# A nanobody against trehalose 6-phosphate phosphatase

A phenylalanine sits on a loop of trehalose 6-phosphate phosphatase from Cellulomonas, offering its ring to a nanobody. Around it, more loops, some strands and parts of helices make up the site explored here. Nothing was measured in the lab: all structures and binding outcomes are computational, predicted by a model.

Target sequence: MTEALPDVLGALAADPARRPLLVALDFDGTLAPLQDDPSASRILPAGVEVLARLAQTSGVALALVSGRAMHDLHVLAQVPEGTFLIGSHGAERARVTTFGLDRDVVQLTDEQADRLASLGAEAARIARGRDGVWVETKPTAVVVHTRLAEAVDAEPAEQEAIALGERLGSGVLHGKDVVEISVLRASKGEALTALRDELGAPVVLYAGDDVTDEHAFDALRADDVTVKVGAGTTAARFRVDDPDELVATLAALAEAL

Starting nanobody: EVQLVESGGGLVQAGESLRLSCAASGSISNYYELGWYRQPPGKQREGVAAIMGSGRIMYAESVKGRFAISKANAKNTVYLQMNSLRPEDTAVYYCKVSLLNSNYWGQGTQVTVSS

Predicted structure:
């Protein structure tokens, strides 16, 4: 007999030996409905209330885990004090405080810094002469954006960016109208593992909706609580239909804790 | 499990200085925040200064340049040096230590600044 998600969460809530409980959540498509305008993404109102309650619960650590850069994640999510933020697919970490973000220092090796500079120069060459193709430089990555370009420019730019990333990058993510090339081997799964080890958390609850979350599900332990949000094949133990159902599930957990 | 005791408060004239101390009864290693907060008369508690787990020091805008936070790890003690005090700095000052999501607070020490 397969246990239902509410029963598993109820058992975790009732067991003080399973503390701290790390509640880690993706943002887009998980706590916030997917938006055509990425700057319009907001956590559901009921979700804001639930996160506030979880963040004040003894023995619970709260984290958001996202592909977004740290500044965007912080501004859009507006999560409670004490929340950990993991941005840029695991490459950035911070903790929300009364005084603002307490960000971890990101340091590149000399080799990684040289590769980042080379990636930047080559990405600029890919964008040159292709209207609507533009390059964003992050502390650990270069991003080639194609959303504003016609297909005749966008498709070659994406293919060239992917090839560049395979040659010089440590990780390549190809999303809708975007290719991101990192000089770090960062992943949501690795960042989650590092945080759980720091906290001494015996159990992680993780929810997410896309491919990078599937890799995180695979990296977590069999007895962790993994939740897929939405349709599609998943390695997660459990599924909910959408962000509203996830928030309702978390509300029940917060009440039981 | 960490007990915090503030000292050093009192009555002073505007423009004078005070130094607050916060002694912890146990180790404060592996902290996420070592901070000072204050509650002015009839107002909510507000942040004053903090040393973060990263080592970064942060101040409220209203005290920047006048107050300085420091710590002595060997003594498990956090300090707040308050210079150029103003009547609006009148408040009960609290020490805070954050370990994970557990917050420990002292009982507070009164600072009164007369004009």

Numbering runs sequentially along each chain, without an antibody scheme. Initially, the binder's CDR2 covers that phenylalanine, target F99, and reaches target D102. CDR1 meets target F84, R95 and E198, while CDR3 lies against target P20 and L199. Every mutation is made on the binder, and each trial is compared with the running best.

## CDR1 and CDR3 near target F99 and L199

What happens with E33V and L100K?

Result: The design scores far below the start, and the model cannot place it reliably. Binder E33 only grazed target F99, but binder L100 rested on target P20 and L199. Lysine may suit that nonpolar patch poorly, though neither mutation is tested alone.

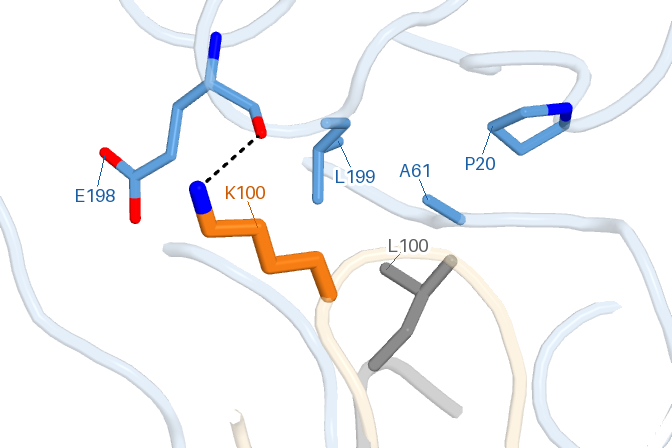
L100K near target P20, A61, E198 and L199, with the old side chain gray, the new one orange and target residues blue. Each close-up shows one of several predicted models, with close polar atoms joined by dashes; only those that persist from model to model count as bonds in the text.

## CDR1 and CDR2 around target R95 and D102

How do Y31F and Y32M fare together?

Result: The modelled interface holds level, so the start stays. Binder position 31 makes no lasting contact either way. Methionine at 32 keeps the tyrosine's packing on target F84 and R95 but loses its hydrogen bond to target E198, while binder S102 gains one to target S58.

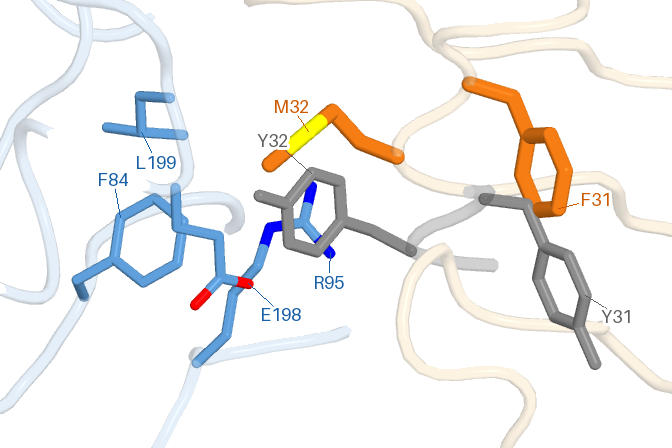
Y32M and Y31F with target F84, R95, E198 and L199.

What does removing a hydroxyl with Y59F do?

Result: The design is predicted to bind more tightly and becomes the running best. Both rings merely brush target F99, so the contacts do not explain the gain.

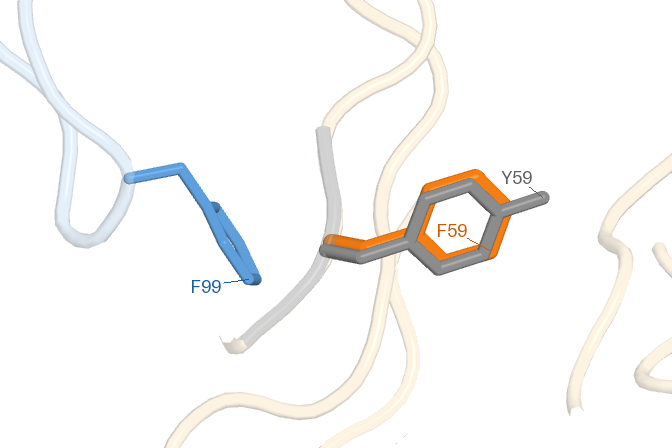
Y59F beside target F99.

With Y59F carried forward, what about Y32M alone?

Result: It scores about even and is not kept. Methionine still lies against target F84 and R95, giving up the packing on target L199 and the bond to target E198 that tyrosine has in this design. Binder R56 gains a salt bridge to target D102 and a hydrogen bond to the backbone of target R103, which may compensate.

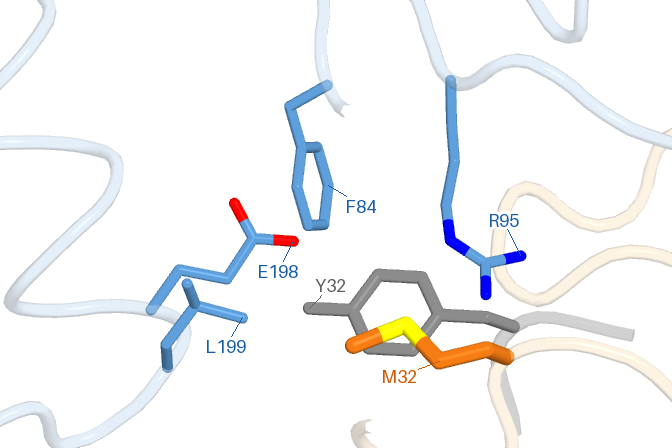
Y32M with target F84, R95, E198 and L199.

How does the binder take Y32F with M52L?

Result: The modelled interface deteriorates. Phenylalanine preserves the packing at 32 but cannot hydrogen-bond to target E198. Leucine at 52 keeps target T97 and D102 but loses target F99. New polar contacts, including binder K96 with target E81, do not rescue it. Since Y32M also lost the E198 bond without harm, M52L is the likelier culprit, though unproven.

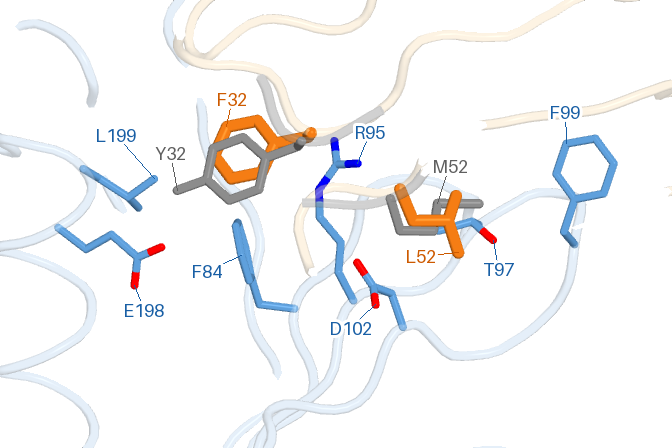
Y32F and M52L among target F84, R95, T97, F99, D102, E198 and L199.

What about a small polar residue, Y32N?

Result: Predicted binding is weaker. Asparagine packs against and hydrogen-bonds to target R95 but no longer reaches target F84, L199 or E198. That bond seems a poor trade for the lost nonpolar coverage.

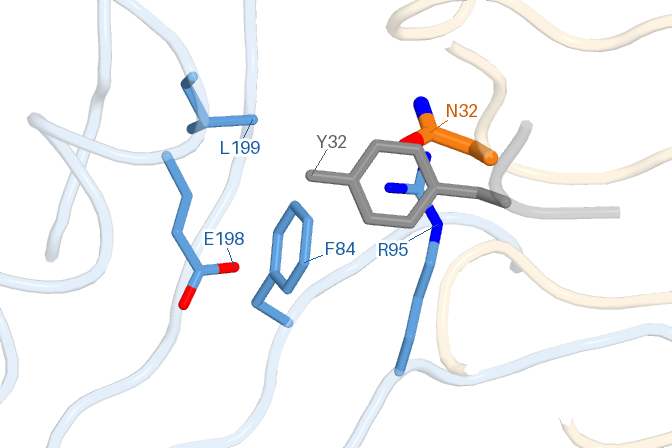
Y32N with target F84, R95, E198 and L199.

Where does adding charges with Y32E and G53K lead?

Result: The variant scores below the running best. Salt bridges form from binder E32 to target R95, binder K53 to target E198, and binder R56 to target D102. Yet position 32 again leaves target F84 and L199. Charged groups shed water to pair up, which may cancel much of their benefit.

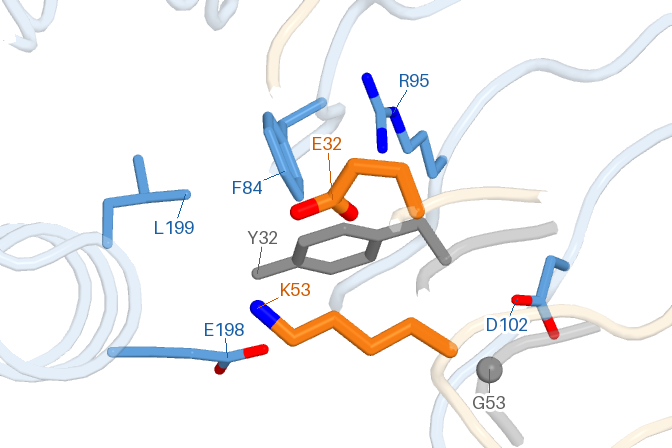
Y32E and G53K with target F84, R95, D102, E198 and L199.

What follows from S54V and S98G?

Result: The design is predicted to bind far more weakly. Valine has no hydroxyl to continue binder S54's hydrogen bond to target D102, and glycine drops binder S98's faint touch on target R95. The lost bond is the more obvious cost, but glycine could also loosen CDR3.

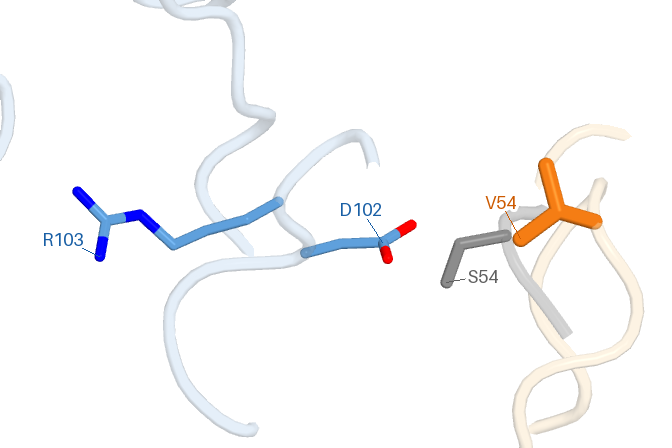
S54V near target D102 and R103.

And G53P with S98Y?

Result: The modelled interface deteriorates sharply. Proline, like the glycine before it, hardly meets target D102. Binder Y98 now leans on target R95, and binder E33 and R56 gain salt bridges. However, binder M52 leaves target F99 and binder S54 loses its bond to target D102, suggesting that one or both mutations displace CDR2.

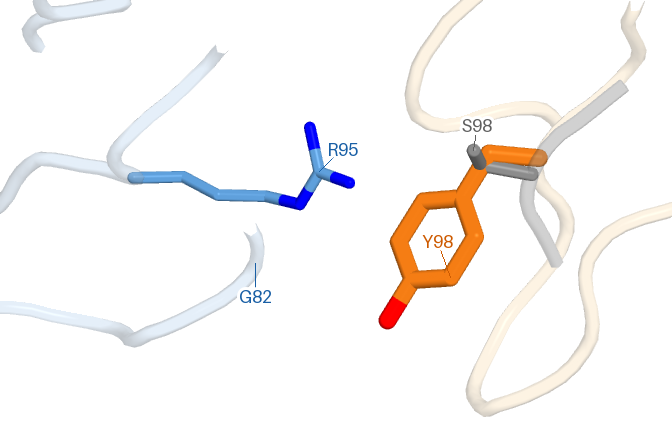
S98Y with target G82 and R95.

What do Y32D and R56W do together?

Result: The pair scores far below the running best, with no dependable pose. It removes the tyrosine that covered target F84, R95 and L199, and the arginine that hydrogen-bonded to the backbone of target L101. A short acid in place of a ring, or a bulky ring in place of a positive charge, could each be responsible.

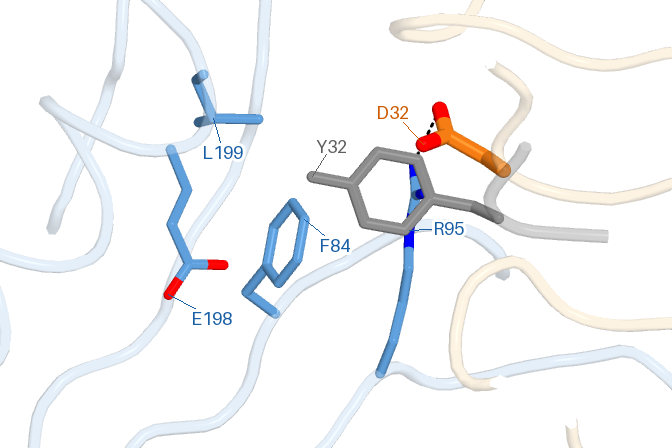
Y32D with target F84, R95, E198 and L199.

## CDR1 and CDR3, from target S58 to L199

How do S29P and S102T compare with the running best?

Result: The modelled interface improves, and both are carried forward. Binder T102 hydrogen-bonds to target S58, which serine only skimmed. Binder L100 adds packing on target A61, while binder Y32 loses its bond to target E198. Position 29 has no stable contact before or after. Threonine may hold its hydroxyl more steadily and proline may stiffen CDR1, but their shares cannot be separated.

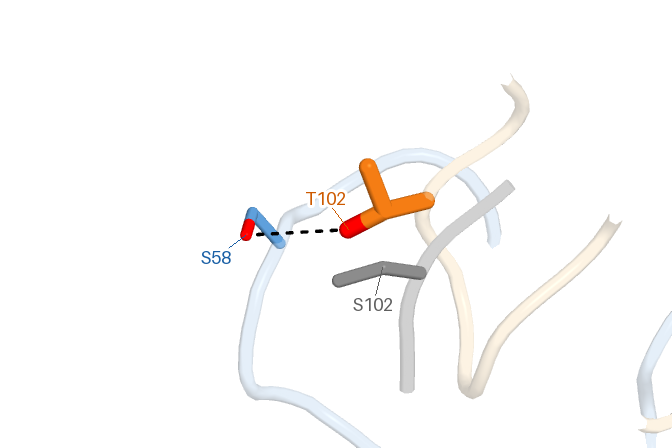
S102T beside target S58.

What comes of enlarging side chains with Y32W and L99F?

Result: Predicted binding is tighter, making this the running best. Binder F99 settles on target P20 and L199, where leucine had no lasting contact, and a flat ring likely suits such a nonpolar surface. Tryptophan at 32 loses target F84 and R95, so the pose appears to shift.

Binder Y31 now meets target E198, binder R56 pairs with target D104, and binder L100 forms a backbone hydrogen bond with target G59. Hydrogen bonds from binder Y37 to target T98 and from binder N101 to target V60 disappear.

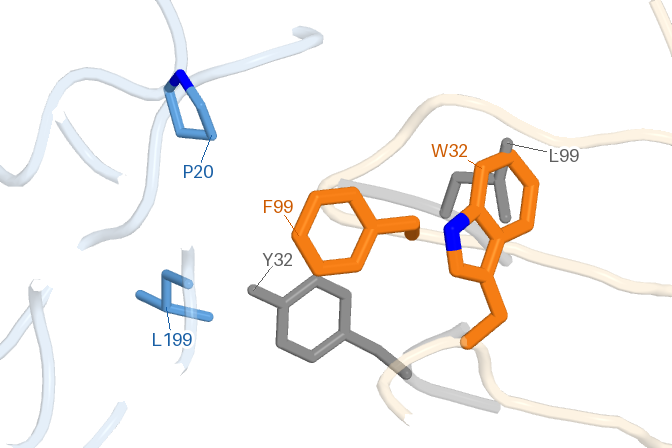
Y32W and L99F with target P20 and L199, the old binder laid onto the new pose.

## CDR2 and CDR3 along the target's loops

What does a positive charge do in F59R?

Result: The modelled interface is essentially unchanged, and phenylalanine stays. Arginine makes the same glancing contact with target F99, consistent with a position on the rim.

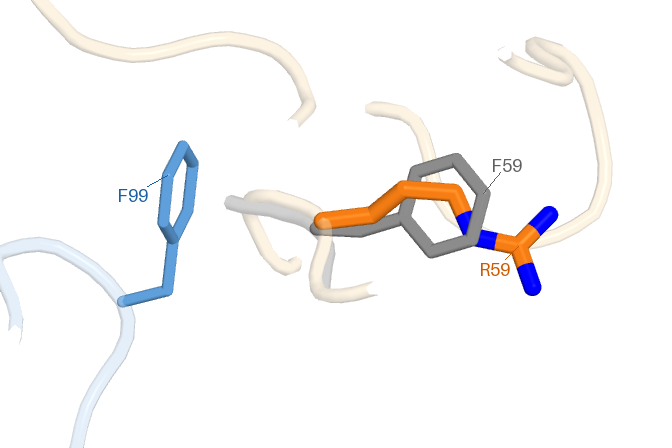
F59R beside target F99.

What if S54V is combined with the reversal F99L?

Result: The design scores far below the running best. Binder position 54 loses target D102, and position 99 loses target P20 and L199. Binder W32 moves onto target F84, R95 and L199, while the recently gained contacts of binder Y31 and L100 with target E198 and G59 vanish. This hints that the ring at 99 supports the shifted pose, although S54V confounds the comparison.

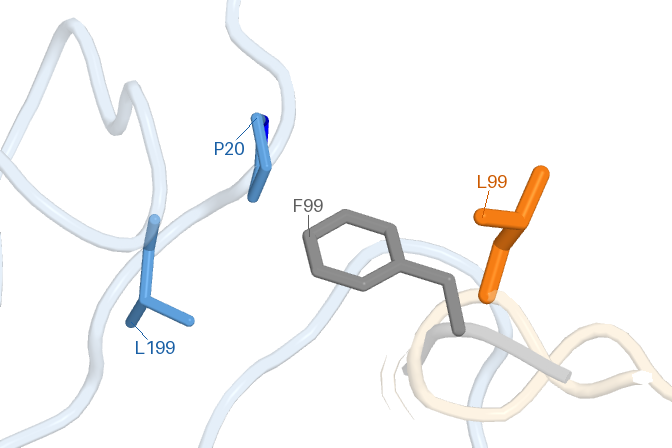
F99L with target P20 and L199.

How does S54Y fare alone?

Result: It is predicted to bind much more weakly. Tyrosine has a hydroxyl, but it lies against target E198 instead of bonding to target D102. Binder Y31, M52 and M58 each lose packing, though binder E33 gains a salt bridge to target R95. Together with the valine variants, this suggests that position 54 needs both small size and a hydrogen-bond donor.

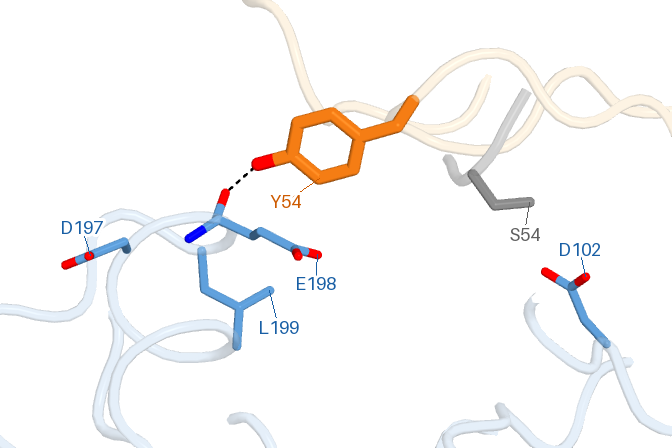
S54Y with target D102, D197, E198 and L199.

What about F59L and N101Y?

Result: The modelled interface deteriorates badly, leaving no trustworthy pose. Binder N101 had nestled against target Q56 and T57, hydrogen-bonding to the backbone of target A55 and T57. A bulky tyrosine probably cannot reproduce that fit. Peripheral position 59 tolerated arginine, so N101Y is the stronger suspect.

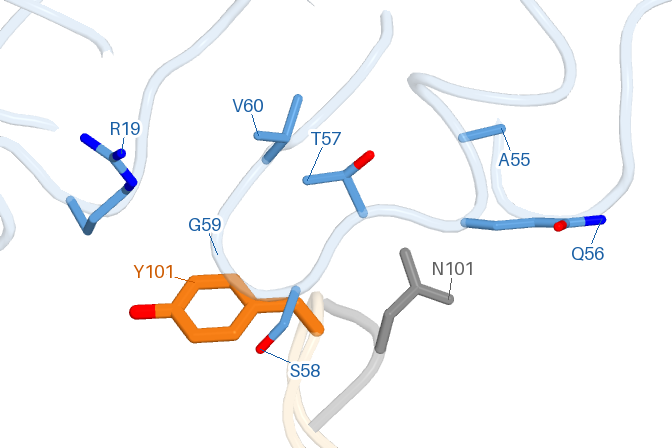
N101Y near target A55, Q56, T57 and S58, the variant laid onto the earlier design's pose.

What happens with M58E and L100Y?

Result: The variant scores far lower, and its placement is uncertain. Binder M58 had covered target F99, G100 and D102, where glutamate could be repelled by the aspartate. Binder L100 had fitted against target P20, V60 and A61, where tyrosine may be too large. Either could account for the drop.

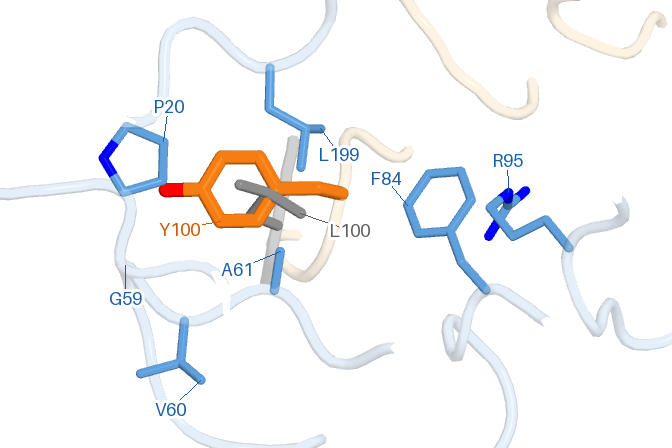
L100Y with target P20, G59, V60, A61 and neighboring residues.

## What this target wants

The best design overall carries S29P, Y32W, Y59F, L99F and S102T. It scores far above the start, with a confidently predicted interface.

Final nanobody: EVQLVESGGGLVQAGESLRLSCAASGSIPNYWELGWYRQPPGKQREGVAAIMGSGRIMFAESVKGRFAISKANAKNTVYLQMNSLRPEDTAVYYCKVSFLNTNYWGQGTQVTVSS

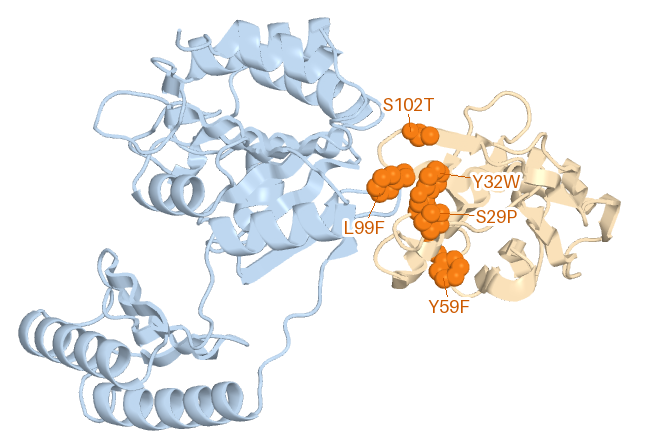
The final complex, with the target pale blue, the binder pale orange and side chains that differ from the start as orange spheres.

In CDR3, the predictions favor phenylalanine at binder 99 against target P20 and L199, and leucine at 100 against target P20, V60 and A61. Beside them belong compact polar residues: asparagine at 101 for the backbone of target A55 and T57, and threonine at 102 for target S58.

In CDR2, they favor serine at 54 bonding to target D102, arginine at 56 pairing with target D102 and D104, and methionines at 52 and 58 lying along the same target loop, with binder A50 and M58 covering target F99. In CDR1, binder Y31 rests on target E198, and position 32 does best with a large, mostly nonpolar residue, even though the final tryptophan makes no steady contact.

The predictions argue against replacing binder S54 with anything bulkier, or putting small polar or acidic residues at 32. Lysine or tyrosine at 100, tyrosine at 101, tryptophan at 56 and glutamate at 58 also look risky, although each was tried only in a pair. Extra salt bridges did not rescue designs that lost the bond from binder S54 to target D102, or those that traded packing at 32 for charge.